# Designing an antibody Fv against glutaredoxin

The binder covered a surface of a Pseudomonadota glutaredoxin where phenylalanine, cysteine, proline and tyrosine run from a loop into a helix, with several arginines around them. All structures and outcomes described here were predicted by computation, and none was measured.

Target sequence: MAKITIYTTMFCPYCIRAKKLLKSKGQEFEEIDIGEHPRERAVMMEKAGGARTVPQIFIGDRHVGGCDDLYALERAGKLDPLLA

Starting Fv: VH: QVQLQQSDAELVKPGASVKISCKASGYTIDDHIMHWAKQKPEQGLEWIGYIDPDTGNTKYNEKFKGKATLTADKSSSTAYMQLNSLTSEDSAVYFCKRQFDPHWGQGTTLTVSS VL: DIQMTQSPASLSVSVGETVTITCRASENIDDFVAWYQQKQGKSPQLLVYAADNLADGVPSRFSGSGSGTQYSLKINSLQSEDFGSYYCQHDLRYYLTFGGGTRLEIK

Binder residues are marked HC (heavy chain) or LC (light chain), and unmarked residues belong to the target. Numbering runs sequentially along each chain and follows no antibody scheme. Each mutant was made from the working design, the best one up to that point, and compared with it.

1. LC Tyr49 to Ile changed a framework residue that lay against the target's Phe11 and Ile16. The mutant was predicted to perform about like the starting design, which was retained. Isoleucine reached both residues, suggesting that an aliphatic side chain could cover this hydrophobic spot too.

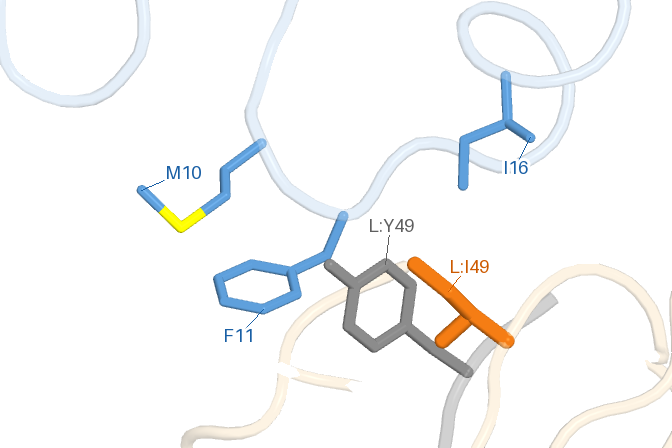
LC Tyr49 to Ile near Met10, Phe11 and Ile16, with the old side chain gray, the new one orange and target residues blue. Only one of the repeated predictions is pictured each time, with dashes for its possible hydrogen bonds; some don't hold up in repeat predictions, and the text doesn't count them.

2. LC Asp30 to Asn and LC Asp31 to Tyr, in CDR-L1, came with LC Asp56 to Glu in CDR-L2. The first aspartate had formed a salt bridge with Arg17, while the others grazed Lys20 and Met10, respectively. There was reason to expect weaker binding, and the mutant was dropped. It could not be placed reliably on the target, so the cause remained unclear.

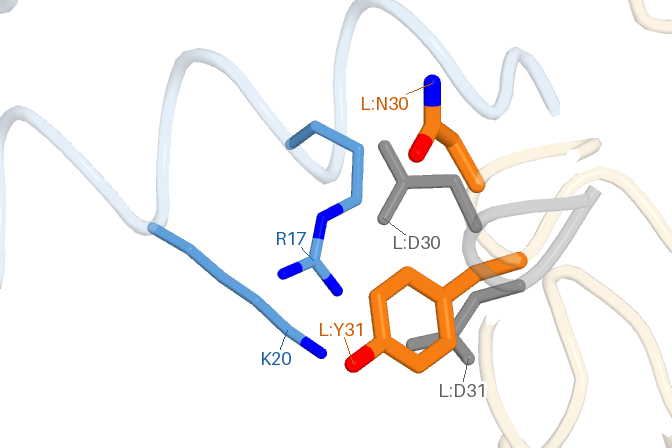
LC Asp30 to Asn and LC Asp31 to Tyr, with Arg17 and Lys20.

3. HC Asp54 to Asn neutralized a CDR-H2 residue that rested on Arg52 and formed a salt bridge with it. The modelled interface bound better, and this became the working design. Asparagine stayed against Arg52 without the bridge. Since HC Asp31 already paired with that arginine, a second charge may not have repaid the cost of shedding its water.

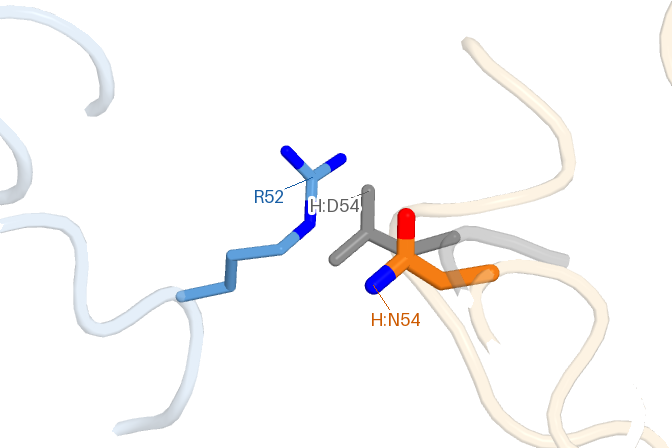
HC Asp54 to Asn beside Arg52.

4. HC Phe100 to Asp, in CDR-H3, was paired with LC Leu92 to Asp, in CDR-L3. The phenylalanine had covered Cys12, Pro13 and Tyr14, whereas the leucine only brushed Tyr14. Predicted affinity went down, and the working design stood. The binder shifted, with HC Asp100 hydrogen-bonding to Thr9 and LC Asp92 finding no lasting partner. Losing the ring may have unseated it, although this pair could not separate the two effects.

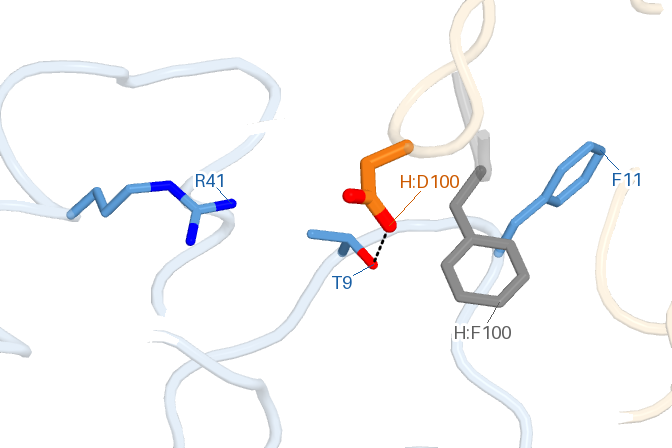
HC Phe100 to Asp near Thr9, Phe11 and Arg41, with the old binder overlaid on the new pose.

5. HC Phe100 to Lys and LC Phe32 to Tyr altered the ring over Cys12, Pro13 and Tyr14 and a CDR-L1 ring that shared the latter two. The prediction placed this mutant far below the working design. No dependable complex emerged, but adding a charge and a hydroxyl plausibly suited this largely nonpolar patch poorly.

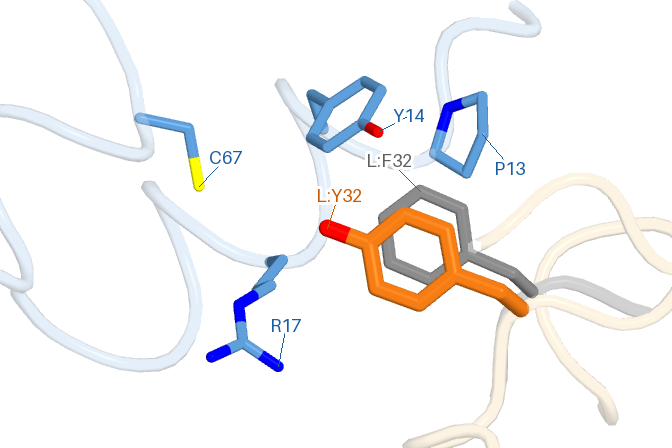
LC Phe32 to Tyr, overlaid on the earlier pose, near Pro13, Tyr14, Arg17 and Cys67.

6. LC Asp30 to Lys, LC Val33 to Leu and LC Leu92 to Asp came together. The aspartate had paired with Arg17, the CDR-L1 valine had no regular target contact, and the leucine skimmed Tyr14. The mutant was predicted to outperform the working design by a wide margin and replaced it. LC Lys30 lay against Arg17 despite their like charges, LC Leu33 stayed off the target, and LC Asp92 hardly reached Tyr14. A new salt bridge from LC Arg93 to Asp68 may have helped, but contacts at the mutated sites did not explain the gain.

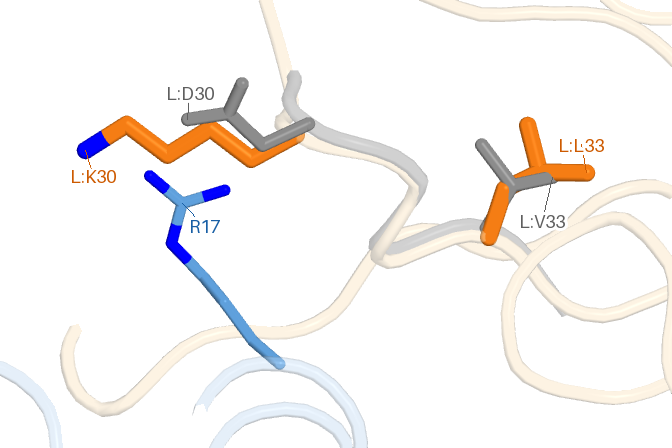
LC Asp30 to Lys and LC Val33 to Leu, with Arg17.

7. HC Phe100 to Asp, this time alone, replaced the ring covering Cys12, Pro13 and Tyr14. Binding was expected to be much weaker, so phenylalanine stayed. Aspartate held only Cys12, and LC Arg93 lost its bridge to Asp68. A short, charged side chain probably could not replace the broad nonpolar face that had met the proline and tyrosine rings.

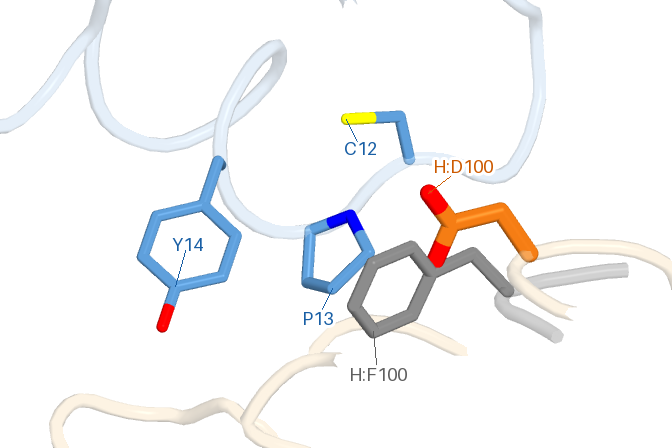
HC Phe100 to Asp beside Cys12, Pro13 and Tyr14.

8. HC Phe100 to Asp was combined with LC Phe32 to Leu. Both rings had touched Pro13 and Tyr14, the first also reaching Cys12 and the second Arg17. The modelled interface bound far worse, and neither mutation was kept. Aspartate again held only Cys12, while leucine no longer reached Arg17. The aspartate alone had already been very costly, leaving the leucine's effect uncertain.

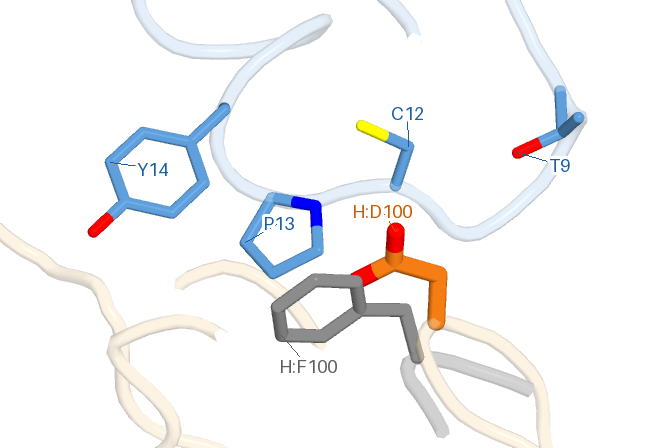
HC Phe100 to Asp with Thr9, Cys12, Pro13 and Tyr14.

9. HC His32 to Tyr, in CDR-H1, joined HC Asn54 to Glu and LC Tyr49 to Leu. The histidine had grazed Glu36 and Arg41, the asparagine rested on Arg52, and LC Tyr49 covered Phe11 and Ile16. Predicted affinity fell, and the mutant was set aside. HC Tyr32 hydrogen-bonded to Arg41 and the Gly35 backbone, while the other two kept their partners. Arg52 and Lys20 switched salt-bridge partners and the Asp68 bridge disappeared, a rearrangement that may have outweighed the new bonds.

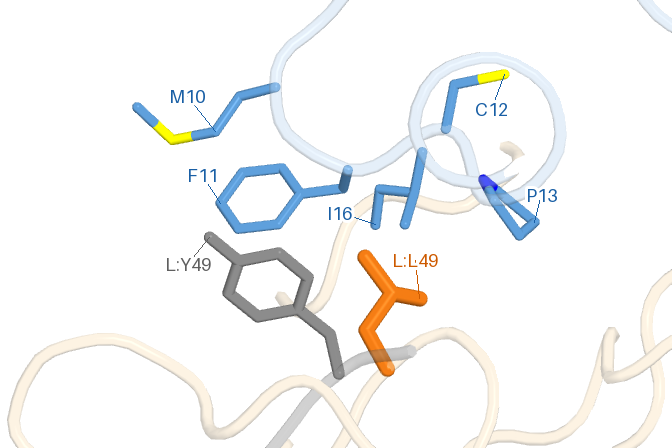
LC Tyr49 to Leu near Phe11, Pro13 and Ile16.

10. HC Phe100 to Asp and LC Tyr49 to Leu replaced the ring on Cys12, Pro13 and Tyr14 and the ring on Phe11 and Ile16. The calculation put the pair far below the working design. Leucine kept its contacts and added Pro13, but aspartate made only glancing ones. Losing the phenylalanine was probably enough to account for the result.

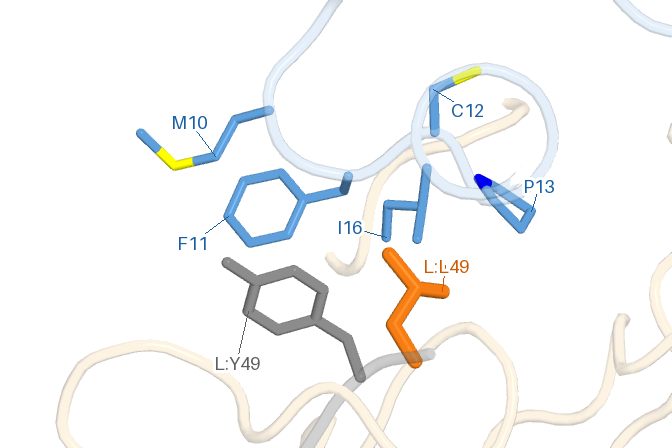
LC Tyr49 to Leu with Met10, Phe11, Cys12, Pro13 and Ile16.

11. HC His32 to Tyr was paired with HC Gln99 to Glu in CDR-H3. The histidine had lightly touched Glu36 and Arg41, and the glutamine had no persistent target contact. The mutant was predicted to outperform the working design, and both mutations were carried forward. HC Tyr32 lay against Arg41 and hydrogen-bonded to it, while HC Glu99 stayed out of contact. LC Arg93 traded Asp68 for Thr53 and the Val54 backbone. Tyrosine's longer reach plausibly helped, as might extra negative charge near a basic surface, but neither was tested alone.

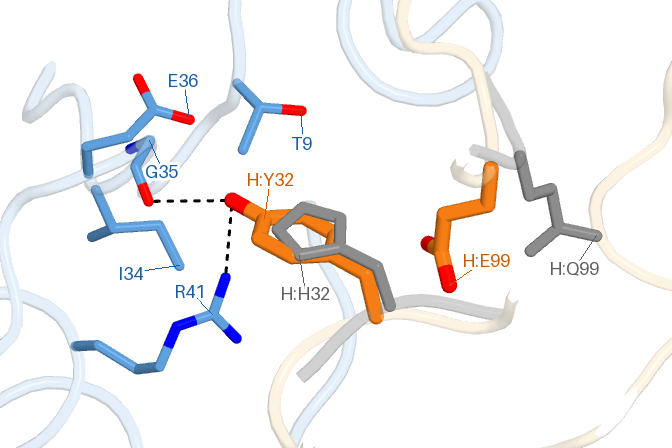
HC His32 to Tyr and HC Gln99 to Glu, with Gly35, Glu36 and Arg41.

12. HC Asp30 to Thr, in CDR-H1, accompanied LC Lys30 to Leu and, in CDR-L3, LC Arg93 to Gly. The aspartate had made a backbone hydrogen bond to Arg52, and the lysine leaned on Arg17. The arginine being replaced had touched Tyr14 and Thr53 and bonded to the Val54 backbone. There was reason to expect much weaker binding, and nothing was kept. No trustworthy pose was found, though glycine could not have supplied the arginine's side-chain contacts and may have loosened the loop.

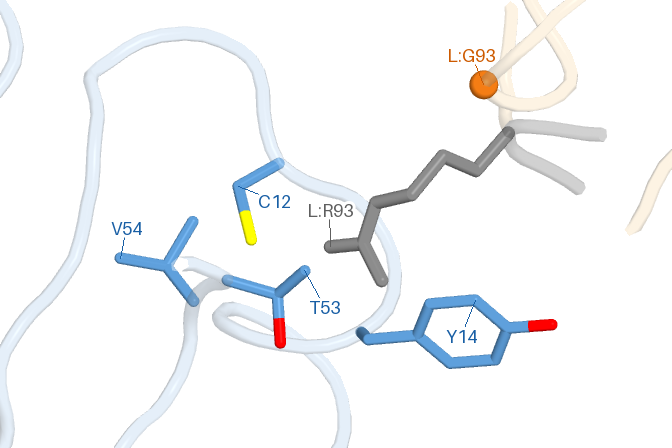
LC Arg93 to Gly near Cys12, Tyr14, Thr53 and Val54.

13. HC Asp30 to Glu and HC Phe100 to Met changed the residue whose backbone bonded to Arg52 and the ring over Cys12, Pro13 and Tyr14. The computed interface bound worse, so the working design remained. Glutamate preserved the backbone bond, while methionine kept Pro13 and Tyr14 but lost Cys12. This hinted that shape mattered here as well as hydrophobicity.

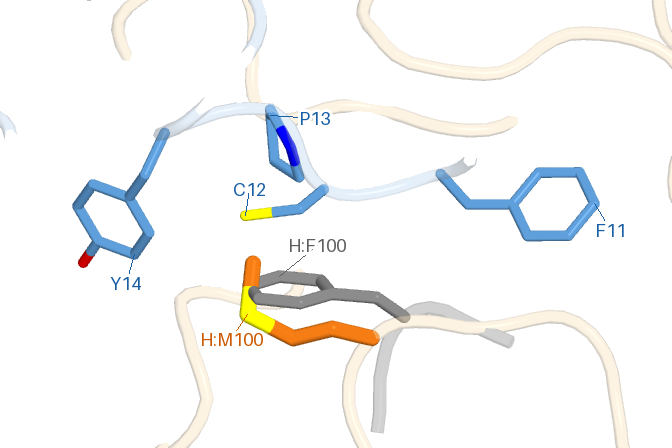
HC Phe100 to Met beside Phe11, Cys12, Pro13 and Tyr14.

14. HC Pro102 to Met, in CDR-H3, came with LC Lys30 to Ser and LC Phe32 to Tyr. The proline had sat against Phe11, the lysine against Arg17, and the phenylalanine across Pro13, Tyr14 and Arg17. Predicted affinity dropped sharply, and the mutant was discarded. Without a reliable pose, a more flexible CDR-H3 and a poorly accommodated hydroxyl were only possible explanations.

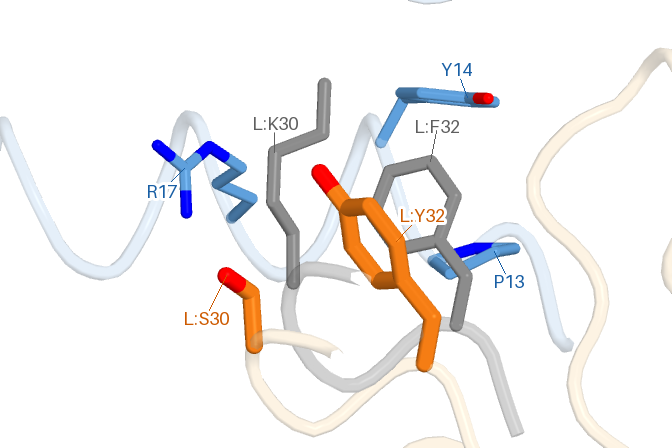
LC Phe32 to Tyr and LC Lys30 to Ser, with Pro13, Tyr14 and Arg17.

15. HC Asp31 to Ile and LC Arg93 to Trp replaced a CDR-H1 acid that bridged Arg41 and Arg52 and the arginine that met Tyr14, Thr53 and Val54. Modelling placed the mutant far below the working design. The binder shifted, with isoleucine against Pro38 and Arg41 and tryptophan across Cys12, Tyr14, Thr53 and Val54. The new packing apparently did not compensate for the lost salt bridges and hydrogen bonds.

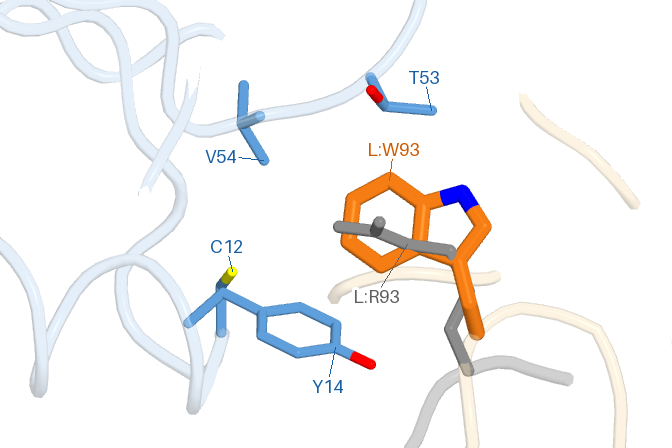
LC Arg93 to Trp near Cys12, Tyr14, Thr53 and Val54.

16. HC Phe100 to Tyr, LC Lys30 to Arg and LC Asp92 to Leu were combined. The phenylalanine had covered Cys12, Pro13 and Tyr14, the lysine touched Arg17, and the aspartate's backbone bonded to Tyr14. The mutant was predicted to underperform the working design greatly. HC Tyr100 exchanged Tyr14 for Phe11, LC Arg30 bridged to Asp68 but sat near the positive Arg17, and LC Leu92 lost the backbone bond. A looser hold on Tyr14 may have been the common problem.

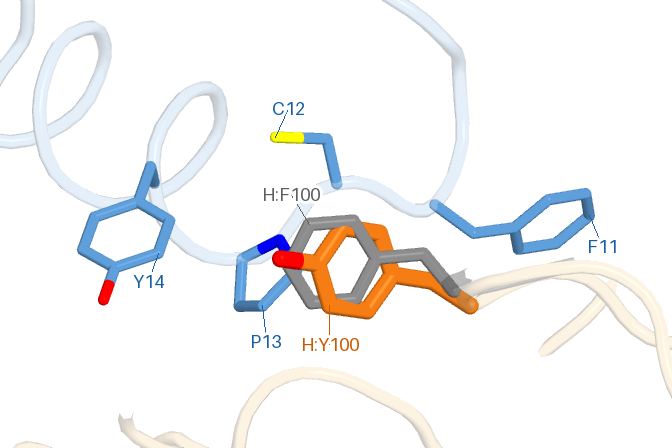
HC Phe100 to Tyr beside Phe11, Cys12, Pro13 and Tyr14.

The best design overall was mutant 11, predicted to bind far better than the start through a confidently modelled interface. It carried HC His32 to Tyr, HC Asp54 to Asn, HC Gln99 to Glu, LC Asp30 to Lys, LC Val33 to Leu and LC Leu92 to Asp.

Final Fv: VH: QVQLQQSDAELVKPGASVKISCKASGYTIDDYIMHWAKQKPEQGLEWIGYIDPNTGNTKYNEKFKGKATLTADKSSSTAYMQLNSLTSEDSAVYFCKREFDPHWGQGTTLTVSS VL: DIQMTQSPASLSVSVGETVTITCRASENIKDFLAWYQQKQGKSPQLLVYAADNLADGVPSRFSGSGSGTQYSLKINSLQSEDFGSYYCQHDDRYYLTFGGGTRLEIK

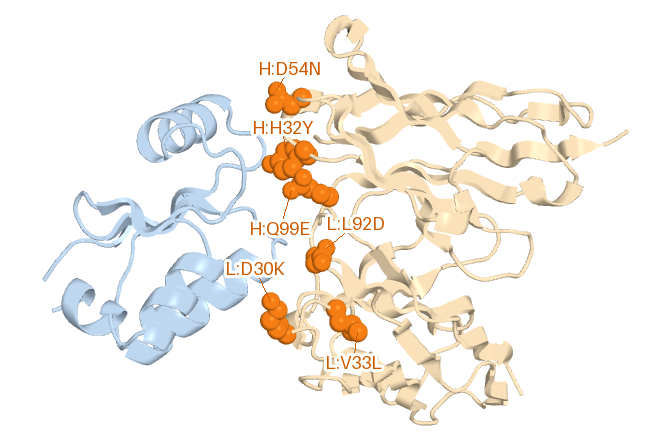
The whole final complex, with the target pale blue, the binder pale orange and side chains that differ from the start as orange spheres.

The predictions favored a nonpolar center, with HC Phe100 over Cys12, Pro13 and Tyr14 and LC Phe32 sharing that patch. HC Pro102, LC Leu46 and LC Tyr49 covered Phe11, and isoleucine served about as well at the last of these positions. Around the center they favored polar partners: acidic HC Asp31 for Arg41 and Arg52, HC Tyr32 against Arg41, neutral HC Asn54 on Arg52, and LC Arg93 reaching the Val54 backbone. LC Lys30, LC Leu33 and LC Asp92 were favored as a group, and HC Tyr32 with HC Glu99 as a pair.

The clearest thing to avoid was aspartate in place of HC Phe100. Every other mutant that replaced that ring, LC Phe32, HC Asp31 or LC Arg93 also lost predicted affinity, though always with other mutations present. Salt bridges alone were a poor guide, since each accepted mutant gave one up.